Researcher: The target is a PIN domain-containing protein from Burkholderiaceae.

Target sequence: MKALPTISKPVVLPDASVWFSAYAFGWGYRAFSIPAEVLREQLGAADTTRSQLALAFELGRKRISLSIEKCSSADAGERIALRTLDV

Starting nanobody sequence: QVQLVESGGGLVQAGGSLRLSCAASGFTFSNYVIAWFRRAPGKEREFVAFIIVSDGSSEYTDSVKGRFTISRDHAKNTVSLQMNSLRPEDTAVYYCAKAQIRGYKPLYYWGQGTRVTVSA

Backbone model:
Amino acid sequence: MKALPTISKPVVLPDASVWFSAYAFGWGYRAFSIPAEVLREQLGAADTTRSQLALAFELGRKRISLSIEKCSSADAGERIALRTLDV
Amino acid sequence: QVQLVESGGGLVQAGGSLRLSCAASGFTFSNYVIAWFRRAPGKEREFVAFIIVSDGSSEYTDSVKGRFTISRDHAKNTVSLQMNSLRPEDTAVYYCAKAQIRGYKPLYYWGQGTRVTVSA
């Protein structure tokens, strides 16, 4: 069984999207973004303020790791936009 | 039994300071997100701050940034909220909470609260 990717601290952008990166041995290093609406609808963020998006991200780290673990490895260097956390 | 007990509330003049503590029994904070919320008279609970106890990372609601500091003490199994430059609008019952996920939404396990009154 592979270890889940280790997820970085979130960065909340001015448009309320949340950027992060992730690493696991054998899986590699990849960059991601999550729209605020996904954090609200799928991770329970109460609003789109920085503190609420960060809180939802932190509580949802395992859910996020499971979602990105199953992504096909593909692109070189581009940030992968997560339109949903469902696989 | 799992319990959270807040302490340190009281009456203070505007501009003053208070330090709230949250003690856990029945579990160790170390792998949890611990948050402070407050409820002013006639209002719903609002978020104040959280800390990721394992690494000390914290976030604050905008109205308290620069005035409040959340911290942890592993040895005492406590989380504290240092409140400086208090204003009358900070008057509320303050609640400590353990945050966790149920399904895709946060679930909070609340303490009983500690009252803070800031007089003009």
């Amino acid at each position: 069984m592979k270890a889940l990717p280790t997820i970085s601290k979130p960065v909340v952008l001015p448009d309320a999207s949340v950027w992060f990166s992730a690493y696991a041995f054998g899986w590699g290093y990849r960059a991601f973004s999550i729209p605020a609406e996904v954090l609200r609808e799928q991770l329970g963020a109460a609003d789109t303020t920085r503190s609420q998006l960060a809180l939802a991200f932190e509580l949802g780290r395992k859910r996020i790791s499971l979602s990105i673990e199953k992504c096909s490895s593909a692109d070189a260097g581009e940030r992968i936009a997560l339109r949903t956390l469902d696989v | 039994q799992v319990q959270l007990v807040e302490s340190g509330g009281g009456l203070v003049q505007a501009g003053g300071s208070l330090r709230l503590s949250c003690a856990a029994s029945g579990f160790t904070f170390s792998n949890y997100v611990i948050a402070w919320f407050r409820r002013a008279p006639g209002k719903e609970r609002e978020f104040v701050a959280f800390i990721i106890v394992s690494d000390g990372s914290s976030e604050y609601t905008d109205s308290v940034k620069g005035r409040f500091t959340i911290s942890r003490d592993h040895a005492k199994n406590t989380v504290s909220l240092q409140m400086n430059s208090l204003r009358p609008e900070d008057t509320a019952v303050y609640y400590c909470a353990k945050a966790q996920i149920r399904g895709y939404k946060p679930l909070y396990y609340w303490g009983q609260g500690t009252r803070v009154t800031v007089s003009a």

Modeller: All structures and binding effects here come from computed models of the complex, not from measurements.

Researcher: Numbering each chain sequentially, what does V33I do in the binder's CDR1?

Modeller: V33 rests against target L59. With isoleucine, the design is predicted to bind more tightly and becomes the current lead. I33 keeps that contact and also reaches target E58, so the extra carbon may fill a little space beside the target helix.

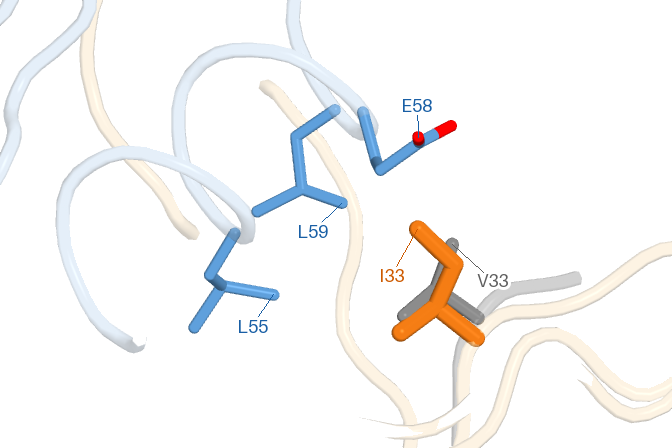
V33I is shown with the old side chain in gray, the new one in orange, and target L55, E58 and L59 in blue. The close-ups each come from a single predicted structure, whose polar contacts are dashed; a bond that most other predictions lack is treated as absent in the text.

Researcher: What about E59R in CDR2?

Modeller: Binder E59 forms a salt bridge with target R50 and lies against target S51 and A54. The mutation is predicted to destabilize the complex severely. No reliable binding arrangement emerges, probably because reversing the charge turns attraction to R50 into repulsion.

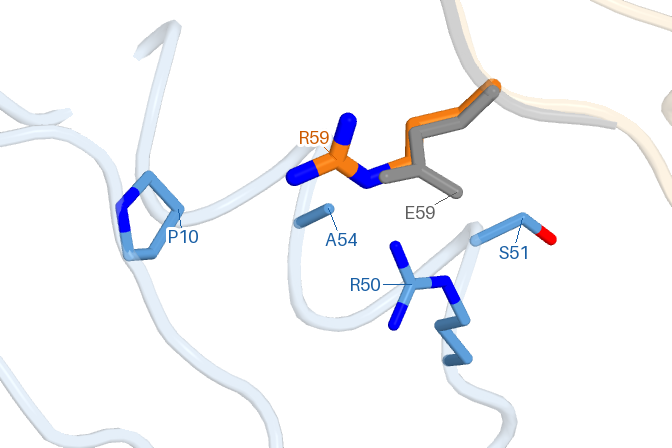
E59R is overlaid on the earlier design's pose, with target P10, R50, S51 and A54.

Researcher: How does F50M fare, also in CDR2?

Modeller: Binder F50 covers target A54, L55 and E58. This design is predicted to bind far more weakly, and its placement on the target is uncertain. Methionine is hydrophobic too, but a flexible chain probably cannot replace a broad, flat ring against the helix.

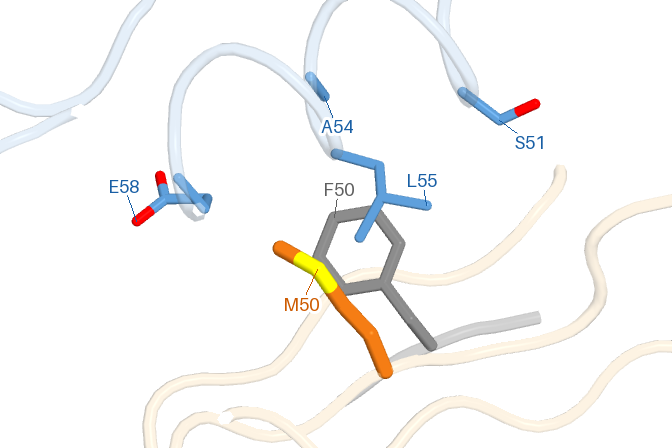
F50M is shown with target S51, A54, L55 and E58.

Researcher: And S57E in the same loop?

Modeller: Binder S57 makes a hydrogen bond to target K9. The design underperforms the current lead in silico, even though E57 touches K9 and forms a salt bridge with it. The contacts do not explain the loss, although an exposed charge pair often fails to repay the cost of shedding water.

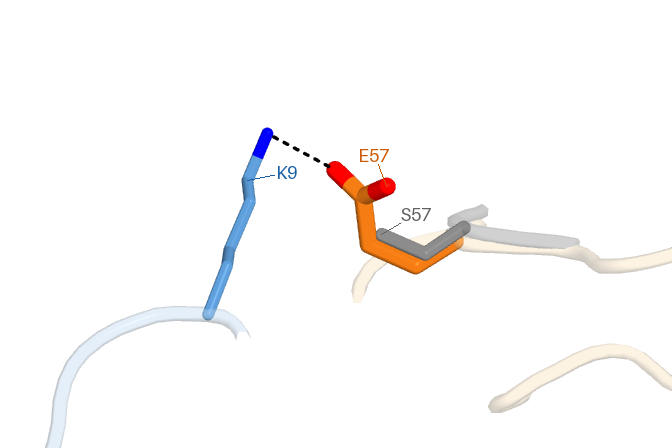
S57E is shown beside target K9.

Researcher: What happens with I101L in CDR3?

Modeller: Binder I101 contacts target L59. Leucine is predicted to stabilize the complex, and this design becomes the current lead. L101 sits among target L43, L59 and R63. Nearby, the backbone of binder G103 gains a hydrogen bond to R63, while binder Y104 trades its R63 contact for a hydrogen bond to target D86. Moving the side-chain branch outward seems to let the loop settle more snugly.

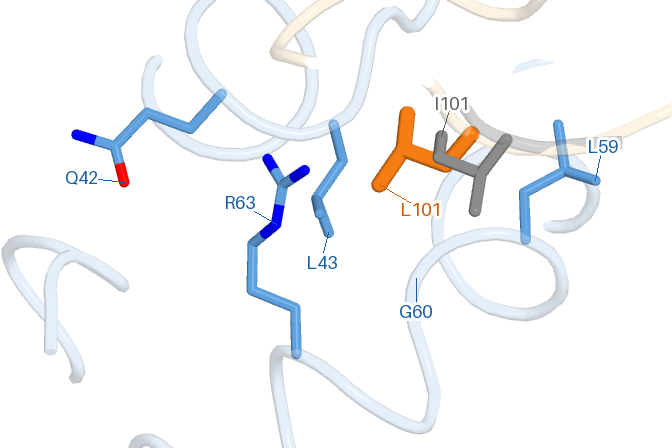
I101L is shown with target Q42, L43, L59, G60 and R63.

Researcher: What does I52V+Q100E do?

Modeller: I52, in CDR2, leans on target E58, while Q100, in CDR3, only grazes target L59. The pair is predicted to be helpful, and both mutations enter the current lead. V52 and E100 keep much the same contacts, and binder A99 eases away from L59. That offers no clear explanation, and neither mutation can take the credit alone.

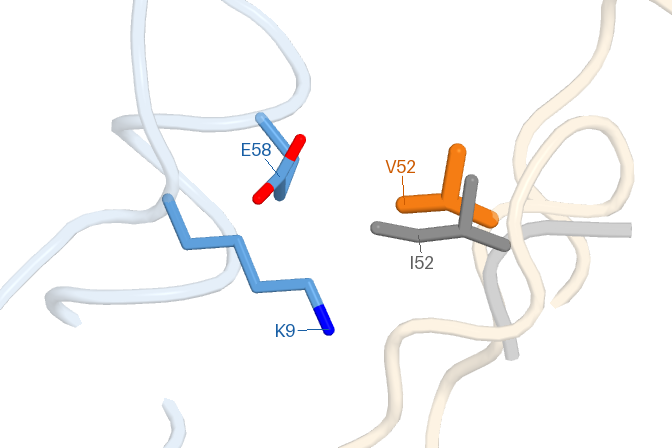
I52V is shown with target K9 and E58.

Researcher: How about A99F in CDR3?

Modeller: Binder A99 now makes only marginal contact with target L59. Phenylalanine is predicted to be very harmful. The model yields no trustworthy complex, so I can only infer that a bulky, rigid ring does not fit here.

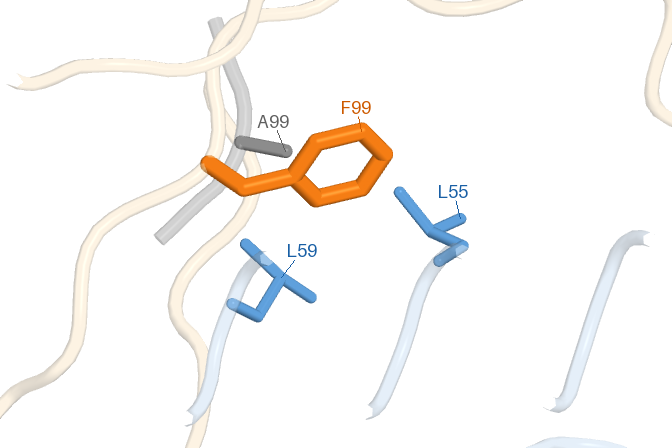
A99F is shown with target L55 and L59.

Researcher: And E100L next door?

Modeller: Binder E100 just brushes target L59. The mutation is predicted to be harmless but brings no gain, so the current lead keeps E100. Leucine scarcely reaches L59 either, which suggests that this side chain contributes little to the interface.

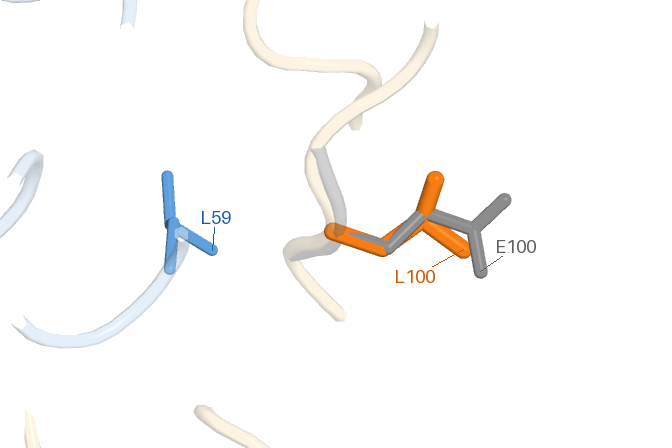
E100L is shown near target L59.

Researcher: What comes of E59I+Y104R?

Modeller: Binder E59 pairs with target R50 and touches S51 and A54. Y104, in CDR3, contacts target Q42 and hydrogen-bonds to target D86, while its backbone bonds to that of target G44. The design is predicted to bind more weakly. I59 retains S51 and A54 but loses the salt bridge. R104 keeps the Q42 and G44 interactions and forms a salt bridge with D86. Target L55 also gains contact with binder I33 and loses it with framework residue F47. Losing the R50 pairing is a plausible cause, but the two mutations are not separated.

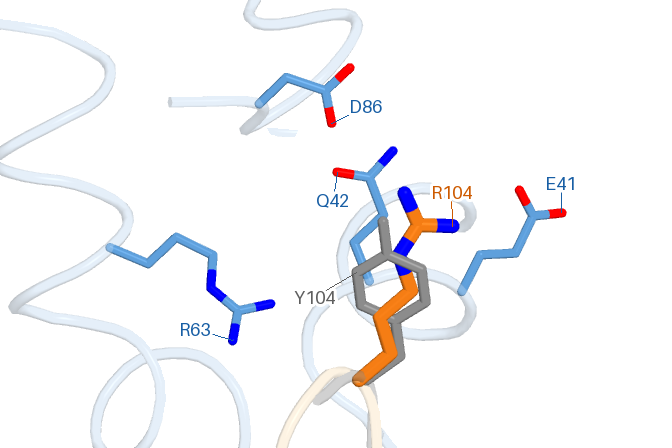
Y104R is shown with target E41, Q42, R63 and D86.

Researcher: What does P106I do in CDR3?

Modeller: Binder P106 lies against target G44. Predicted binding is about unchanged, and proline stays. I106 adds target L55, A56 and L59 to that contact. Binder I33 gains L55 and binder A99 gains L59, while binder F47 loses L55. The wider contact may be offset by losing proline's rigidity.

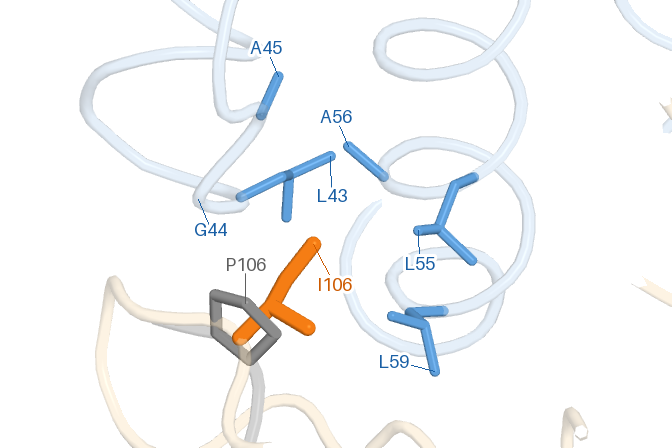
P106I is shown with target L43, G44, A45, L55, A56 and L59.

Researcher: How does E59H compare with the current lead?

Modeller: Binder E59 has its salt bridge to target R50, plus contacts with S51 and A54. The histidine design underperforms in silico. H59 retains only A54, and binder F47 loses target L55. A mostly neutral ring presumably cannot stand in for a negative charge facing arginine.

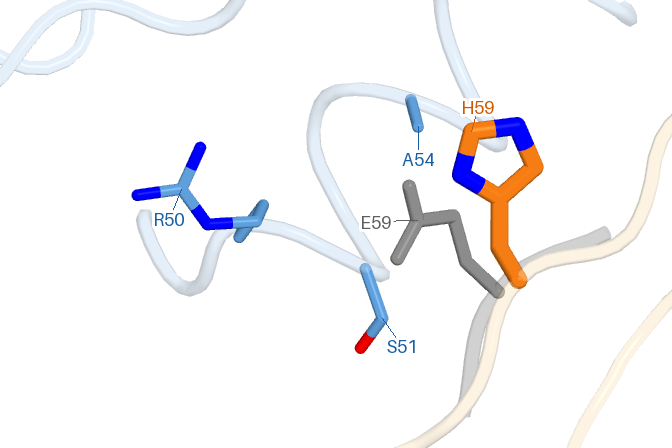
E59H is shown with target R50, S51 and A54.

Researcher: What about L101W+G103W in CDR3?

Modeller: Binder L101 touches target L43, L59 and R63, and the G103 backbone bonds to R63. Together the mutations are predicted to destabilize the complex. W101 contacts target Q42, L43 and L59, while W103 finds no lasting partner. Binder Y104 loses its interactions with target Q42, G44 and D86, although binder A99 and P106 pick up L59. The added bulk probably displaces the loop, but either tryptophan could be responsible.

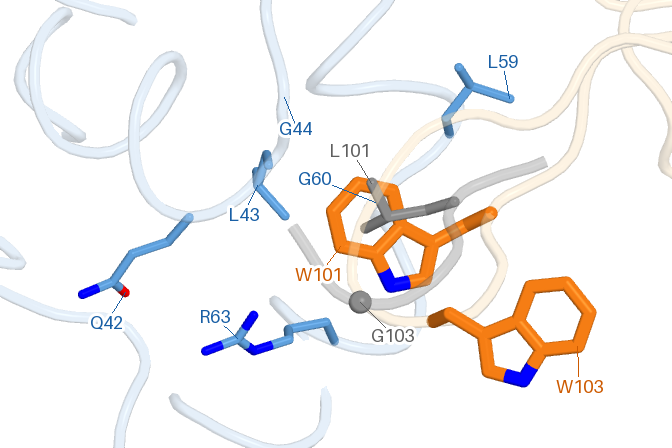
L101W+G103W is shown with target Q42, L43, G44, L59, G60 and R63.

Researcher: What does E59R do when made in the current lead?

Modeller: Binder E59 still bridges to target R50 beside S51 and A54. Arginine is again predicted to bind far more weakly, with no dependable placement of the binder. It may suffer more than histidine or isoleucine because it both removes the salt bridge and adds positive charge near R50, which already has binder K65 close by.

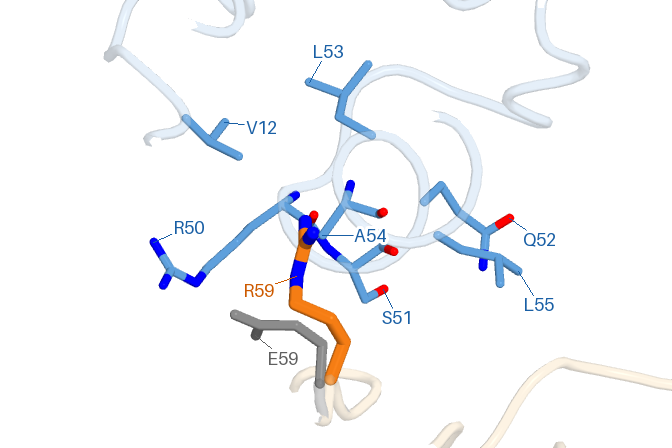
E59R is overlaid on the earlier design's pose, with target V12 and R50 through L55.

Researcher: And F50V?

Modeller: The ring of binder F50 spans target A54, L55 and E58. Valine is predicted to be very harmful, and the modelled complex is too uncertain to read contacts from. Taken with methionine, this suggests that the site needs the ring's size and shape as well as its hydrophobicity.

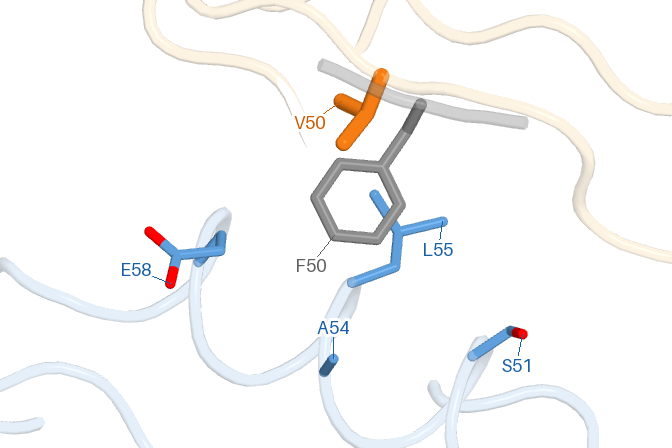
F50V is shown with target S51, A54, L55 and E58.

Researcher: What happens with I33V, which restores the starting residue?

Modeller: Binder I33 touches target E58 and L59. The reversal is predicted to be harmless, with no advantage, so I33 stays. V33 keeps only L59, and binder A99 regains contact with that leucine. Isoleucine's earlier benefit therefore seems to depend on the surrounding residues, which have since changed.

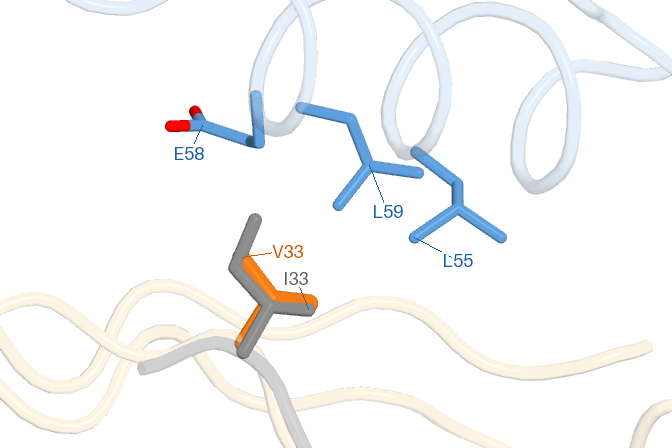
I33V is shown with target L55, E58 and L59.

Researcher: How does A99M fare?

Modeller: Binder A99 hardly reaches target L59. The design performs about as well as the current lead in silico, and alanine is kept. M99 contacts target L55 and L59 without evident benefit. Its flexible chain can probably bend into a space that phenylalanine cannot.

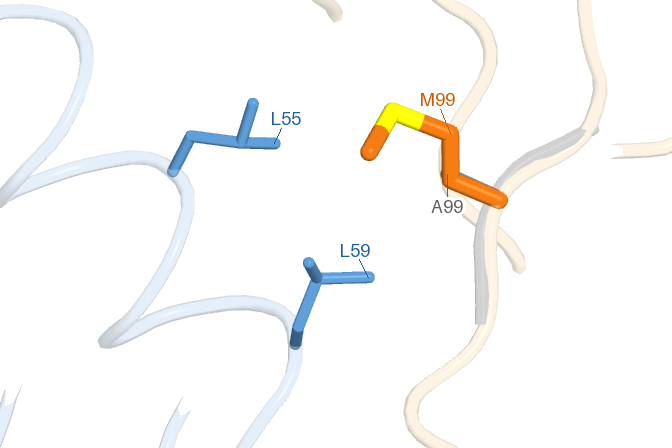
A99M is shown with target L55 and L59.

Researcher: Which design ranks highest overall?

Modeller: The one carrying V33I+I52V+Q100E+I101L. It is predicted to bind far more tightly than the start, and its interface is modelled with confidence.

Its sequence is: QVQLVESGGGLVQAGGSLRLSCAASGFTFSNYIIAWFRRAPGKEREFVAFIVVSDGSSEYTDSVKGRFTISRDHAKNTVSLQMNSLRPEDTAVYYCAKAELRGYKPLYYWGQGTRVTVSA

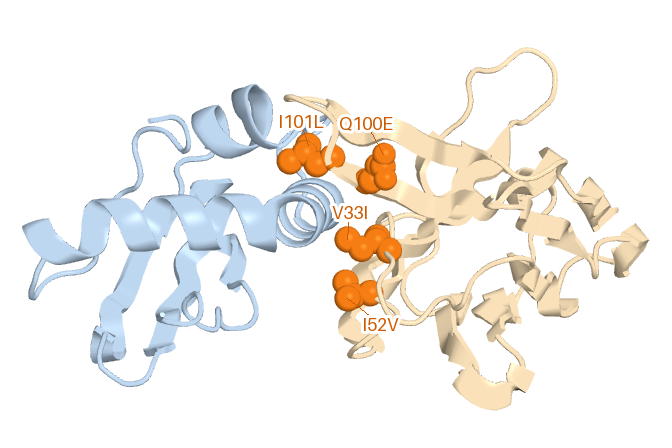
The whole final complex is shown with the target in pale blue, the binder in pale orange, and side chains that differ from the start as orange spheres.

Researcher: What does this target want from a binder?

Modeller: The predictions favor hydrophobic cover along the target helix from S51 to L59, with a charge pair beside it. In the binder, that means an aromatic F50 over target A54, L55 and E58, and an acidic E59 facing target R50. Binder F47 and the aliphatic I33 and V52 complete the cover, with valine also acceptable at 33 in the final design.

In CDR3, they favor leucine at 101 against target L43, L59 and R63, with G103 and Y104 keeping their hydrogen bonds to target R63, G44 and D86. The binder tolerates L100, I106 or M99, but added contacts alone do not improve predicted binding.

The predictions argue against losing the binder's negative charge at 59, especially for arginine, and against giving up the ring at 50. They also disfavor phenylalanine at 99, glutamate at 57, and paired tryptophans at 101 and 103.